# Substitutions in a minibinder against a MarR family regulator

The binder covered a surface of mixed character on a bacterial MarR family EPS-associated transcriptional regulator. Target helices supplied arginine, lysine, leucine and methionine side chains, while neighboring strands added tyrosines, more leucines and another arginine. All structures and effects on binding here were estimates from a structure prediction model, not measurements.

Target sequence: MSDSPAEIFHDPAPDPAHYALLKLIEANPDISQRELARQMGVSLGKANYCLKALMEKGFVKLENFRNSSNKLAYAYLLTPAGLEEKARVTLAFLRRKEREYETIKDEISRLRVEVQSLDAAREGDDLNAPCR

Starting binder, 87 residues: SRVIRLARDVAADAVRRFRRFIRANPGASEDELEDRLEELWDEAQHAIYRIKEREAGGGASSELRDEIEALLFELMRRLLREIARAQ

Backbone model:
């Protein structure tokens, strides 16, 4: 039902900030919002907004605990729904990267053919059988 | 509840301290303002969770936890608004 003939435009790409946030929280649950913003390359306000949105959707929650120094601390934890969402977003991102790779690969193939044509023209028609 | 009333006092104090910092540092860069903002937010967060631990212990309701989270995220927005007003 969500698949349409114009898949590129009708299959919305995941928000890069959304993906980065989920990845960063999973890797470092006690990360600060300012460090999240820095690593995401966004403003602190954007990081706060995105984090709040994920918490409202039930993907992330804030837990308090005592760290190894017995100081009160907090962490952002992915819920089971949040882990599933991270997996979905990661797959969508991978698919986008695979499409980009294929585009680049095709461009390189065309350039290789063009270079071969230039070498053949430069060497003329009495070529000593180009080896490859 | 008593925890939320005390937590609101902590949040109000953090905003007052941030406003004082802004007035004392009219040339502060956005980075300097965000450094101070994070420091004040972290201090408020620690104080609020200490209040929760003292007043409610390990038996705090899910509603109390949700209210504290909402208050902390609202505090962040209030502090960010102060930066926007200073620019």
């Amino acid at each position: 039902m969500s698949d349409s003939p114009a898949e590129i435009f009708h299959d919305p790409a995941p928000d890069p900030a959304h993906y980065a946030l989920l990845k960063l929280i999973e890797a470092n649950p006690d990360i600060s919002q300012r460090e999240l913003a820095r690593q995401m390359g966004v403003s602190l306000g954007k990081a706060n907004y995105c984090l709040k949105a994920l918490m409202e959707k039930g993907f992330v929650k804030l837990e308090n605990f005592r760290n190894s120094s017995n100081k009160l601390a907090y962490a952002y934890l992915l819920t089971p729904a949040g882990l599933e969402e991270k997996a979905r977003v990661t797959l969508a991102f991978l698919r986008r990267k695979e499409r980009e790779y294929e585009t680049i690969k095709d461009e390189i193939s065309r350039l290789r053919v063009e270079v071969q044509s230039l070498d053949a023209a430069r060497e003329g028609d009495d070529l000593n059988a180009p080896c490859r | 509840s008593r925890v939320i009333r005390l937590a609101r006092d902590v949040a109000a104090d953090a905003v007052r301290r941030f406003r004082r910092f802004i007035r004392a540092n009219p040339g502060a860069s956005e980075d300097e303002l965000e450094d101070r903002l994070e420091e004040l937010w972290d201090e408020a967060q620690h104080a609020i969770y200490r209040i929760k631990e003292r007043e409610a212990g390990g038996g705090a309701s899910s509603e109390l936890r949700d209210e504290i989270e909402a208050l902390l995220f609202e505090l962040m927005r209030r502090l960010l608004r102060e930066i926007a007003r200073a620019q």

The binder met this surface with helices 2 and 3. Each trial altered the incumbent, the best design up to that point, and was compared with it.

## The acidic end of helix 2

Trial 1 made E34Q+E38Y. Binder E34 had packed against target R34 and L44 and formed a salt bridge with that arginine, while binder E38 had hydrogen-bonded to target S32 and leaned on R34. Versus the incumbent, the variant was predicted to bind far more weakly. The model could not place it reliably on the target. Lost charge pairing or crowding by tyrosine could have been responsible, and the starting design stayed in place.

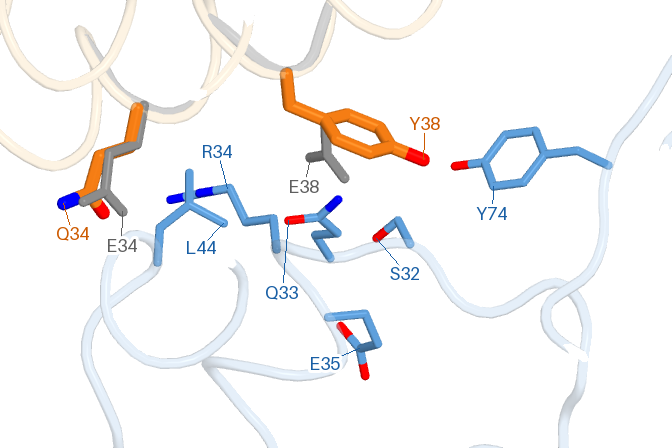
E34Q+E38Y laid onto the earlier pose near target S32, R34 and L44, with old side chains gray, new ones orange and target residues blue. These views use one predicted model apiece and draw its polar contacts as dashes; only those that persist from model to model count as bonds in the text.

Trial 2, E34L+Y49D, replaced the same glutamate along with binder Y49, which had rested on target N64. The result was a much weaker predicted hit, with no trustworthy pose. Leucine could offer packing but no charge, and aspartate lacked the broad face of tyrosine, so either might have hurt.

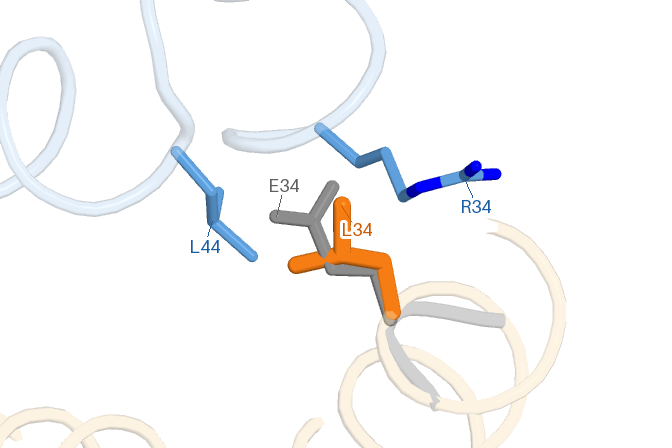
E34L laid onto the earlier pose beside target R34 and L44.

## The nonpolar contacts and their neighbors

Trial 3 combined W41L+F73W. Binder W41 had only grazed target Q33, Y74 and Y76, whereas binder F73 had nestled against target L51, K52, M55 and Y76. With these substitutions, modelled affinity fell steeply. No dependable binding arrangement emerged. Tryptophan may have fitted the phenylalanine site poorly, though shrinking position 41 could also have disturbed the binder's own packing.

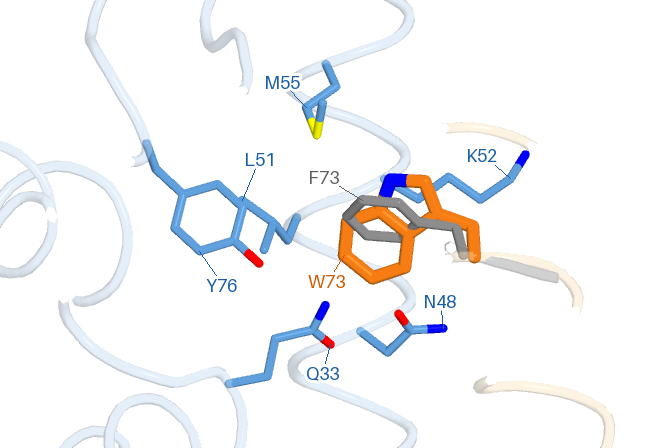
F73W laid onto the earlier pose among target L51, K52, M55 and Y76.

Trial 4 made D31Q+M76N. Binder D31 had formed a salt bridge with target R34, and binder M76 had lain against target N48. The model's guess was that the pair greatly weakened binding, and it left the binder's position uncertain. One substitution removed a charge and the other shortened a flexible nonpolar side chain, so the cause could not be narrowed down.

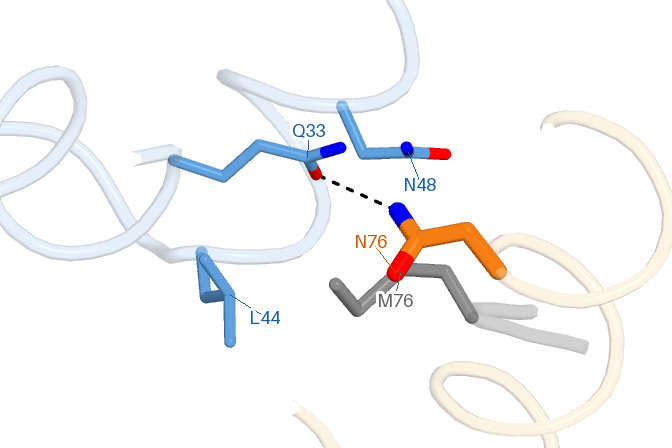
M76N with target Q33, L44 and N48.

Trial 5 made E69I+F73T. Binder E69 had packed on target M55 and L62 and hydrogen-bonded to the L62 backbone, next to the patch covered by binder F73. This variant was expected to bind far less tightly than the incumbent, and again lacked a credible pose. Isoleucine could not make that hydrogen bond, and threonine probably covered too little of the patch. Both also branch close to the backbone, which helices tend to disfavor.

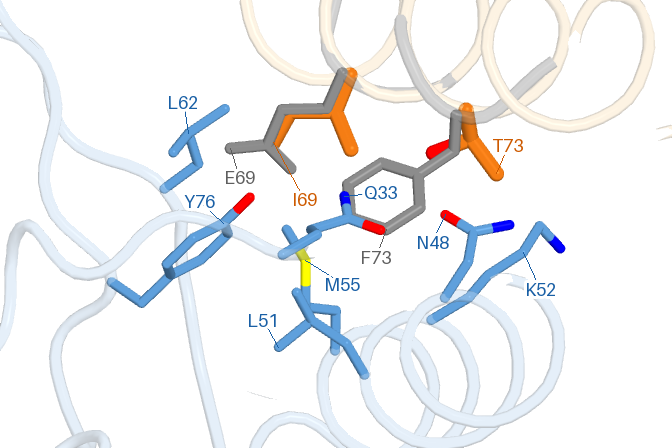
E69I+F73T laid onto the earlier pose near target L51, K52, M55 and L62.

## Helix 2 along the target strands

Trial 6 made R50E, at a binder arginine that had merely brushed target L72. The binder with R50E was a stronger predicted hit and became the incumbent. E50 formed a salt bridge with target R66 and packed against L72. Reversing the charge plausibly turned an unfavorable neighbor of that arginine into a partner.

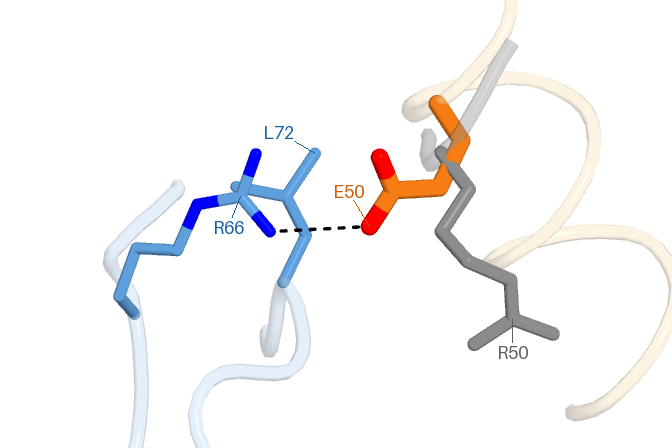
R50E beside target R66 and L72.

Trial 7, D35E+E50Q, altered that new glutamate and binder D35, a salt-bridge partner of target R34. Computed affinity was about preserved, and the incumbent was kept. Binder E35 hardly reached target R34, Q50 retained only a light touch on target L72, and binder E34 lost its packing and salt bridge with R34. The contacts did not explain why these losses were tolerated. The result did suggest that removing arginine, and not just adding an acid, had contributed to trial 6.

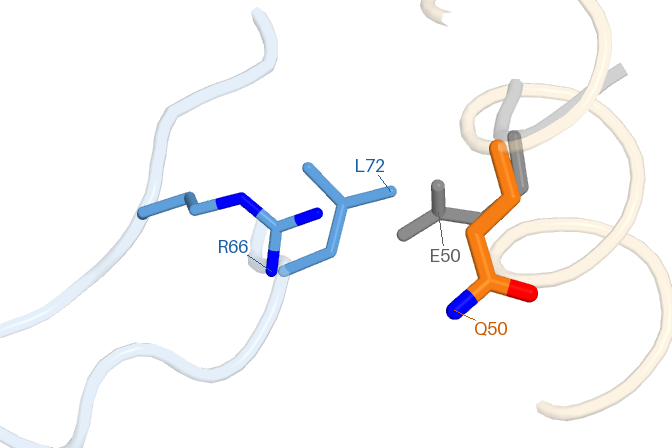
E50Q beside target R66 and L72.

## Aromatic contacts and the outer helix

Trial 8 made Y49F+F73S. In the incumbent, binder Y49 had skimmed target L62 and L72, and binder F73 had packed on target N48, L51, K52 and M55. The pair was predicted to weaken binding and was set aside. F49 settled against target L62 and N64, and binder K52 gained a hydrogen bond to N64, but S73 kept only a faint contact with target N48. Uncovering the patch beneath the ring was the likelier cost, although it was not tested alone.

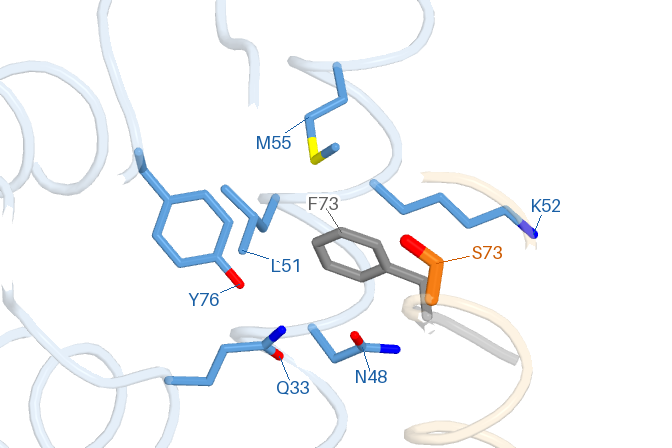
F73S facing target N48, L51, K52 and M55.

Trial 9 made D13R on binder helix 1, where the aspartate had no lasting contact with the target. Variant and incumbent were predicted to bind about equally, so D13 stayed. The arginine found no partner either, and was probably too distant for its charge to matter.

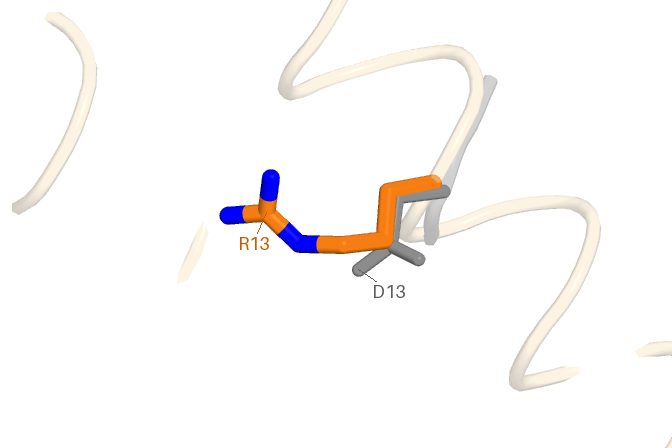
D13R, with no target residue close enough to be drawn.

## Around target R34 and L72

Trial 10, D31Y+E34K, replaced salt-bridge partners of target R34, of which binder E34 had also packed on target L44. This binder was a far weaker hit in the model, which could not dock it convincingly. Removing the acids and setting lysine beside target R34 and R38 probably exchanged attraction for repulsion.

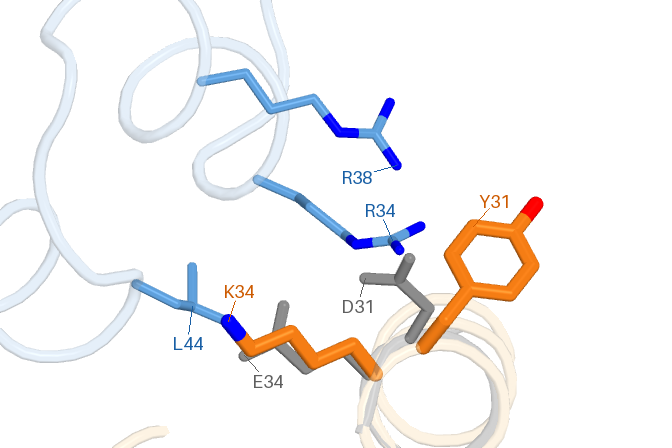
D31Y+E34K laid onto the earlier pose near target R34, R38 and L44.

Trial 11 made H46G+D66R. Binder H46 had hydrogen-bonded to the backbone of target L72, while binder D66 had no regular target partner. Predicted affinity climbed, and both substitutions passed into the new incumbent. G46 scarcely met target L72, and the binder's new R66 stayed clear of the target. The contacts offered no explanation; relief of crowding at position 46 or altered charge balance within the binder were both possible.

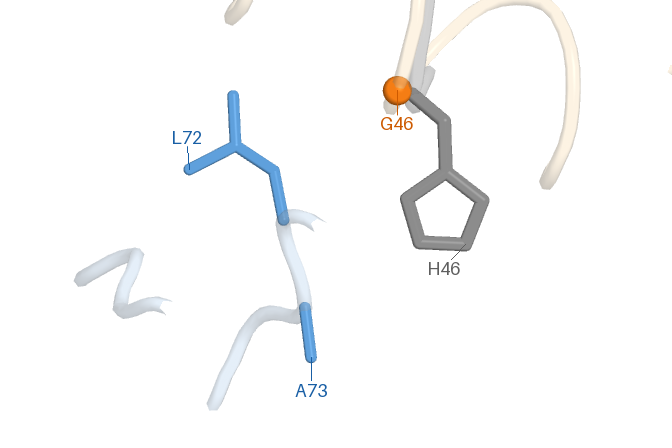
H46G beside target L72 and A73.

## The patch at target L44

Trial 12 made L80Q, where the binder leucine had packed against target L44. The model suggested that this greatly weakened binding. Q80 still lay against L44, but binder F73 lost its packing on target N48, and binder M76 its packing on L44. A polar amide was probably a poor match for the target leucine, and the disturbance seemed to spread along helix 3.

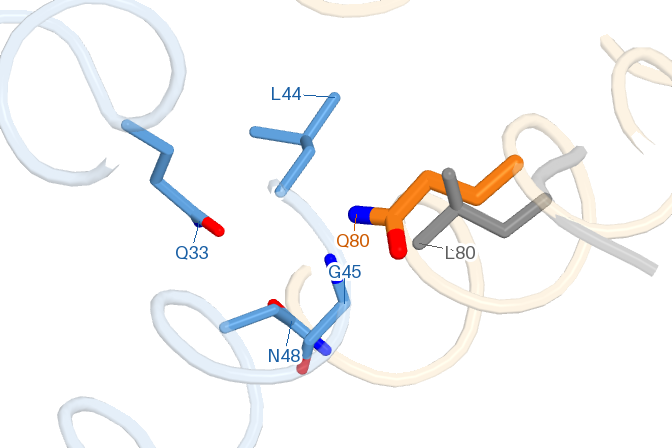
L80Q near target L44, G45 and N48.

Trial 13 made E34D, shortening the binder glutamate that had packed on target R34 and L44 and paired with the arginine. Against the incumbent, the variant was expected to bind much more weakly. D34 barely reached R34. Binder D31 also lost its backbone hydrogen bond to R34, and binder M76 came away from target Q33. Because the charge was unchanged, reach and packing appeared to matter here, consistent with the poor predictions for every variant that replaced E34.

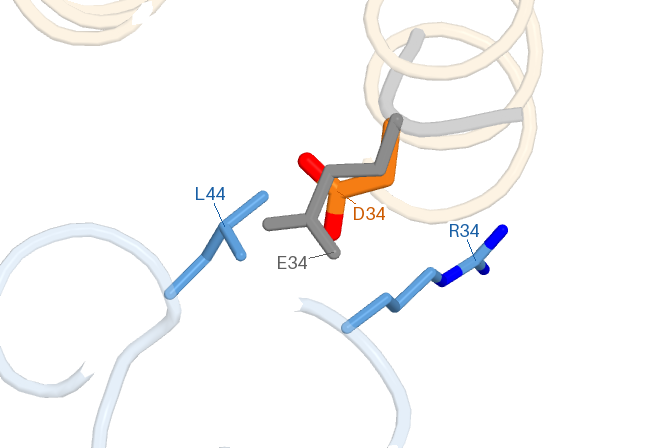
E34D beside target R34 and L44.

## The length of helix 2 and the interface rim

Trial 14 made E38Q+G46A. Binder E38 had hydrogen-bonded to target S32 and packed on R34, while binder G46 had lightly touched target L72. The variant was a stronger computed hit and took over as incumbent. Q38 packed on target S32 and R34 and hydrogen-bonded to the R34 backbone, while A46 remained marginal. Binder D42 gained packing on target Y74, and binder E69 lost its hydrogen bond to the target L62 backbone. The amide may have suited its site better, or alanine may have steadied the helix.

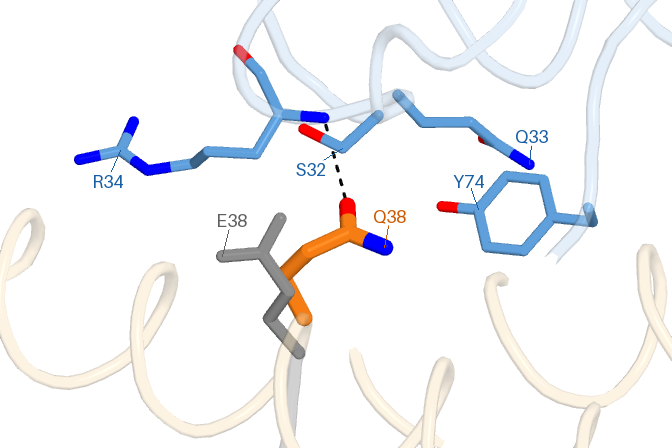
E38Q among target S32, Q33, R34 and Y74.

Trial 15 made E50R+R77L. Binder E50 had paired with target R66 and packed on L72, and binder R77 had only grazed target N48. Modelled affinity dropped sharply, and no reliable pose remained. Restoring arginine at position 50 probably brought back repulsion, but leucine at 77 may have added to the loss.

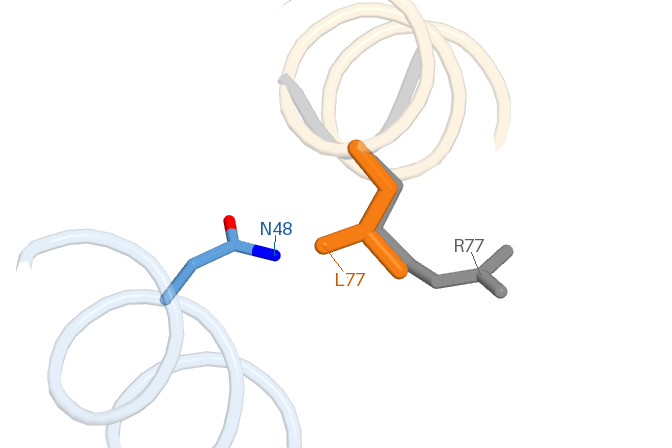
R77L laid onto the earlier pose near target N48.

Trial 16 made A46G+Y49F. Binder A46 had brushed target L72, and binder Y49 had packed on target L62 and N64. The best estimate was that binding stayed about the same, so the incumbent remained. G46 touched L72 just as lightly, F49 packed on target N64 and L72, and binder E53 lost its salt bridge to target R66. Tolerance of glycine hinted that Q38 had mattered more in trial 14, without proving it.

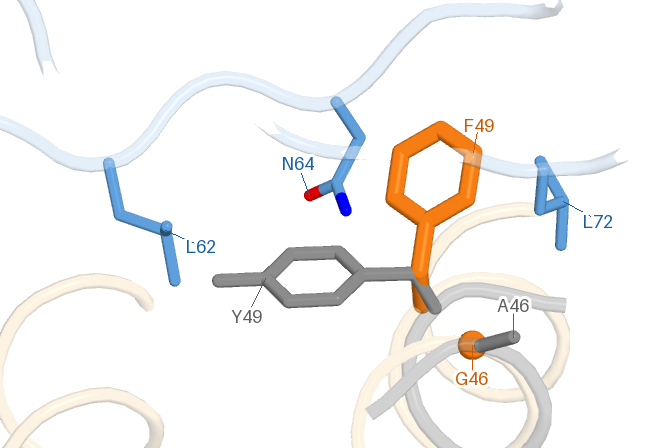
A46G+Y49F near target L62, N64 and L72.

Trial 17, Y49F+G58P, changed the same tyrosine along with a binder loop glycine that made no sustained target contact. The variant was predicted to bind about as well as the incumbent and was not adopted. F49 again rested on target N64 and L72, and P58 stayed off the interface. The tyrosine hydroxyl seemed dispensable, pointing further toward F73S as the cost in trial 8.

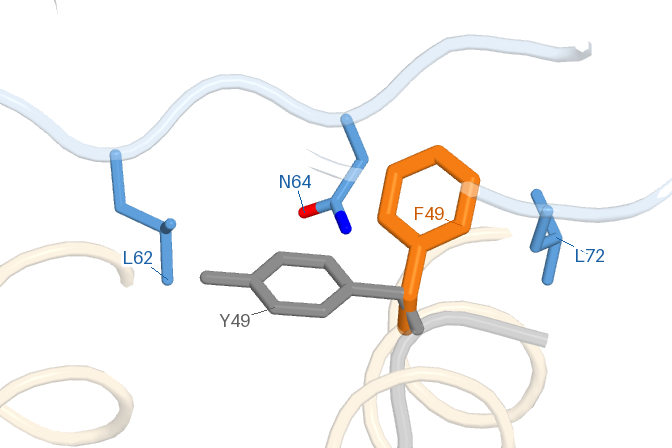
Y49F near target L62, N64 and L72.

Trial 18 made A70D, at a binder alanine without a persistent target contact. It was a comparable predicted hit, leaving the incumbent unchanged. D70 formed a salt bridge with target K52 but also sat near target E56, so attraction and repulsion may have cancelled.

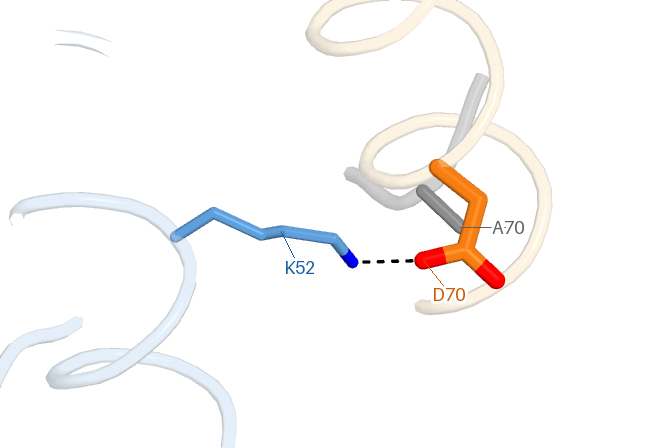
A70D beside target K52.

## What the target favored

The best design came from trial 14 and carried E38Q, H46A, R50E and D66R. It was predicted to bind far better than the start, with a confidently modelled interface.

Final binder: SRVIRLARDVAADAVRRFRRFIRANPGASEDELEDRLQELWDEAQAAIYEIKEREAGGGASSELRREIEALLFELMRRLLREIARAQ

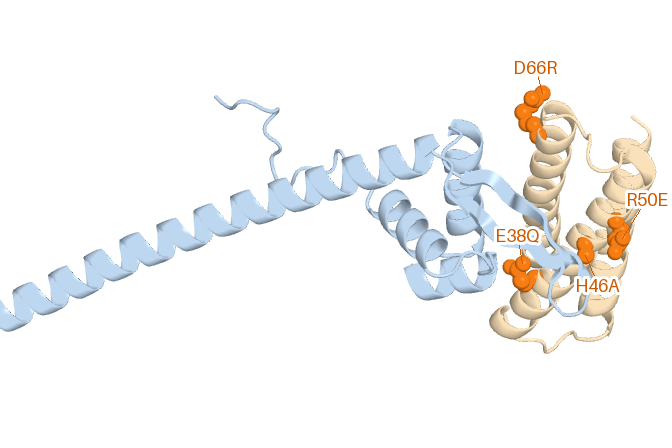
The final complex, with the target pale blue, the binder pale orange and side chains that differ from the start as orange spheres.

The predictions favored an acidic cluster, binder D31, E34 and D35, facing target R34 and R38. Position 34 appeared to need both the length and the charge of glutamate, while neutral glutamine suited position 38. Along the strands, binder W41, D42 and Q45 covered target Y74, a small residue sufficed at 46, and either tyrosine or phenylalanine served at 49. Binder E50 and E53 paired with target R66, although glutamine at 50 also seemed tolerable.

On helix 3, the predictions favored nonpolar coverage: binder F73 over target L51, K52 and M55, and binder M76 and L80 against target L44. The evidence was most direct for L80, since the others were only changed in pairs. The modelled results argued against positive charges opposite the target's arginines, a shortened acid at 34, and polar replacements in this nonpolar row. An added salt bridge with a like charge beside it brought no predicted gain.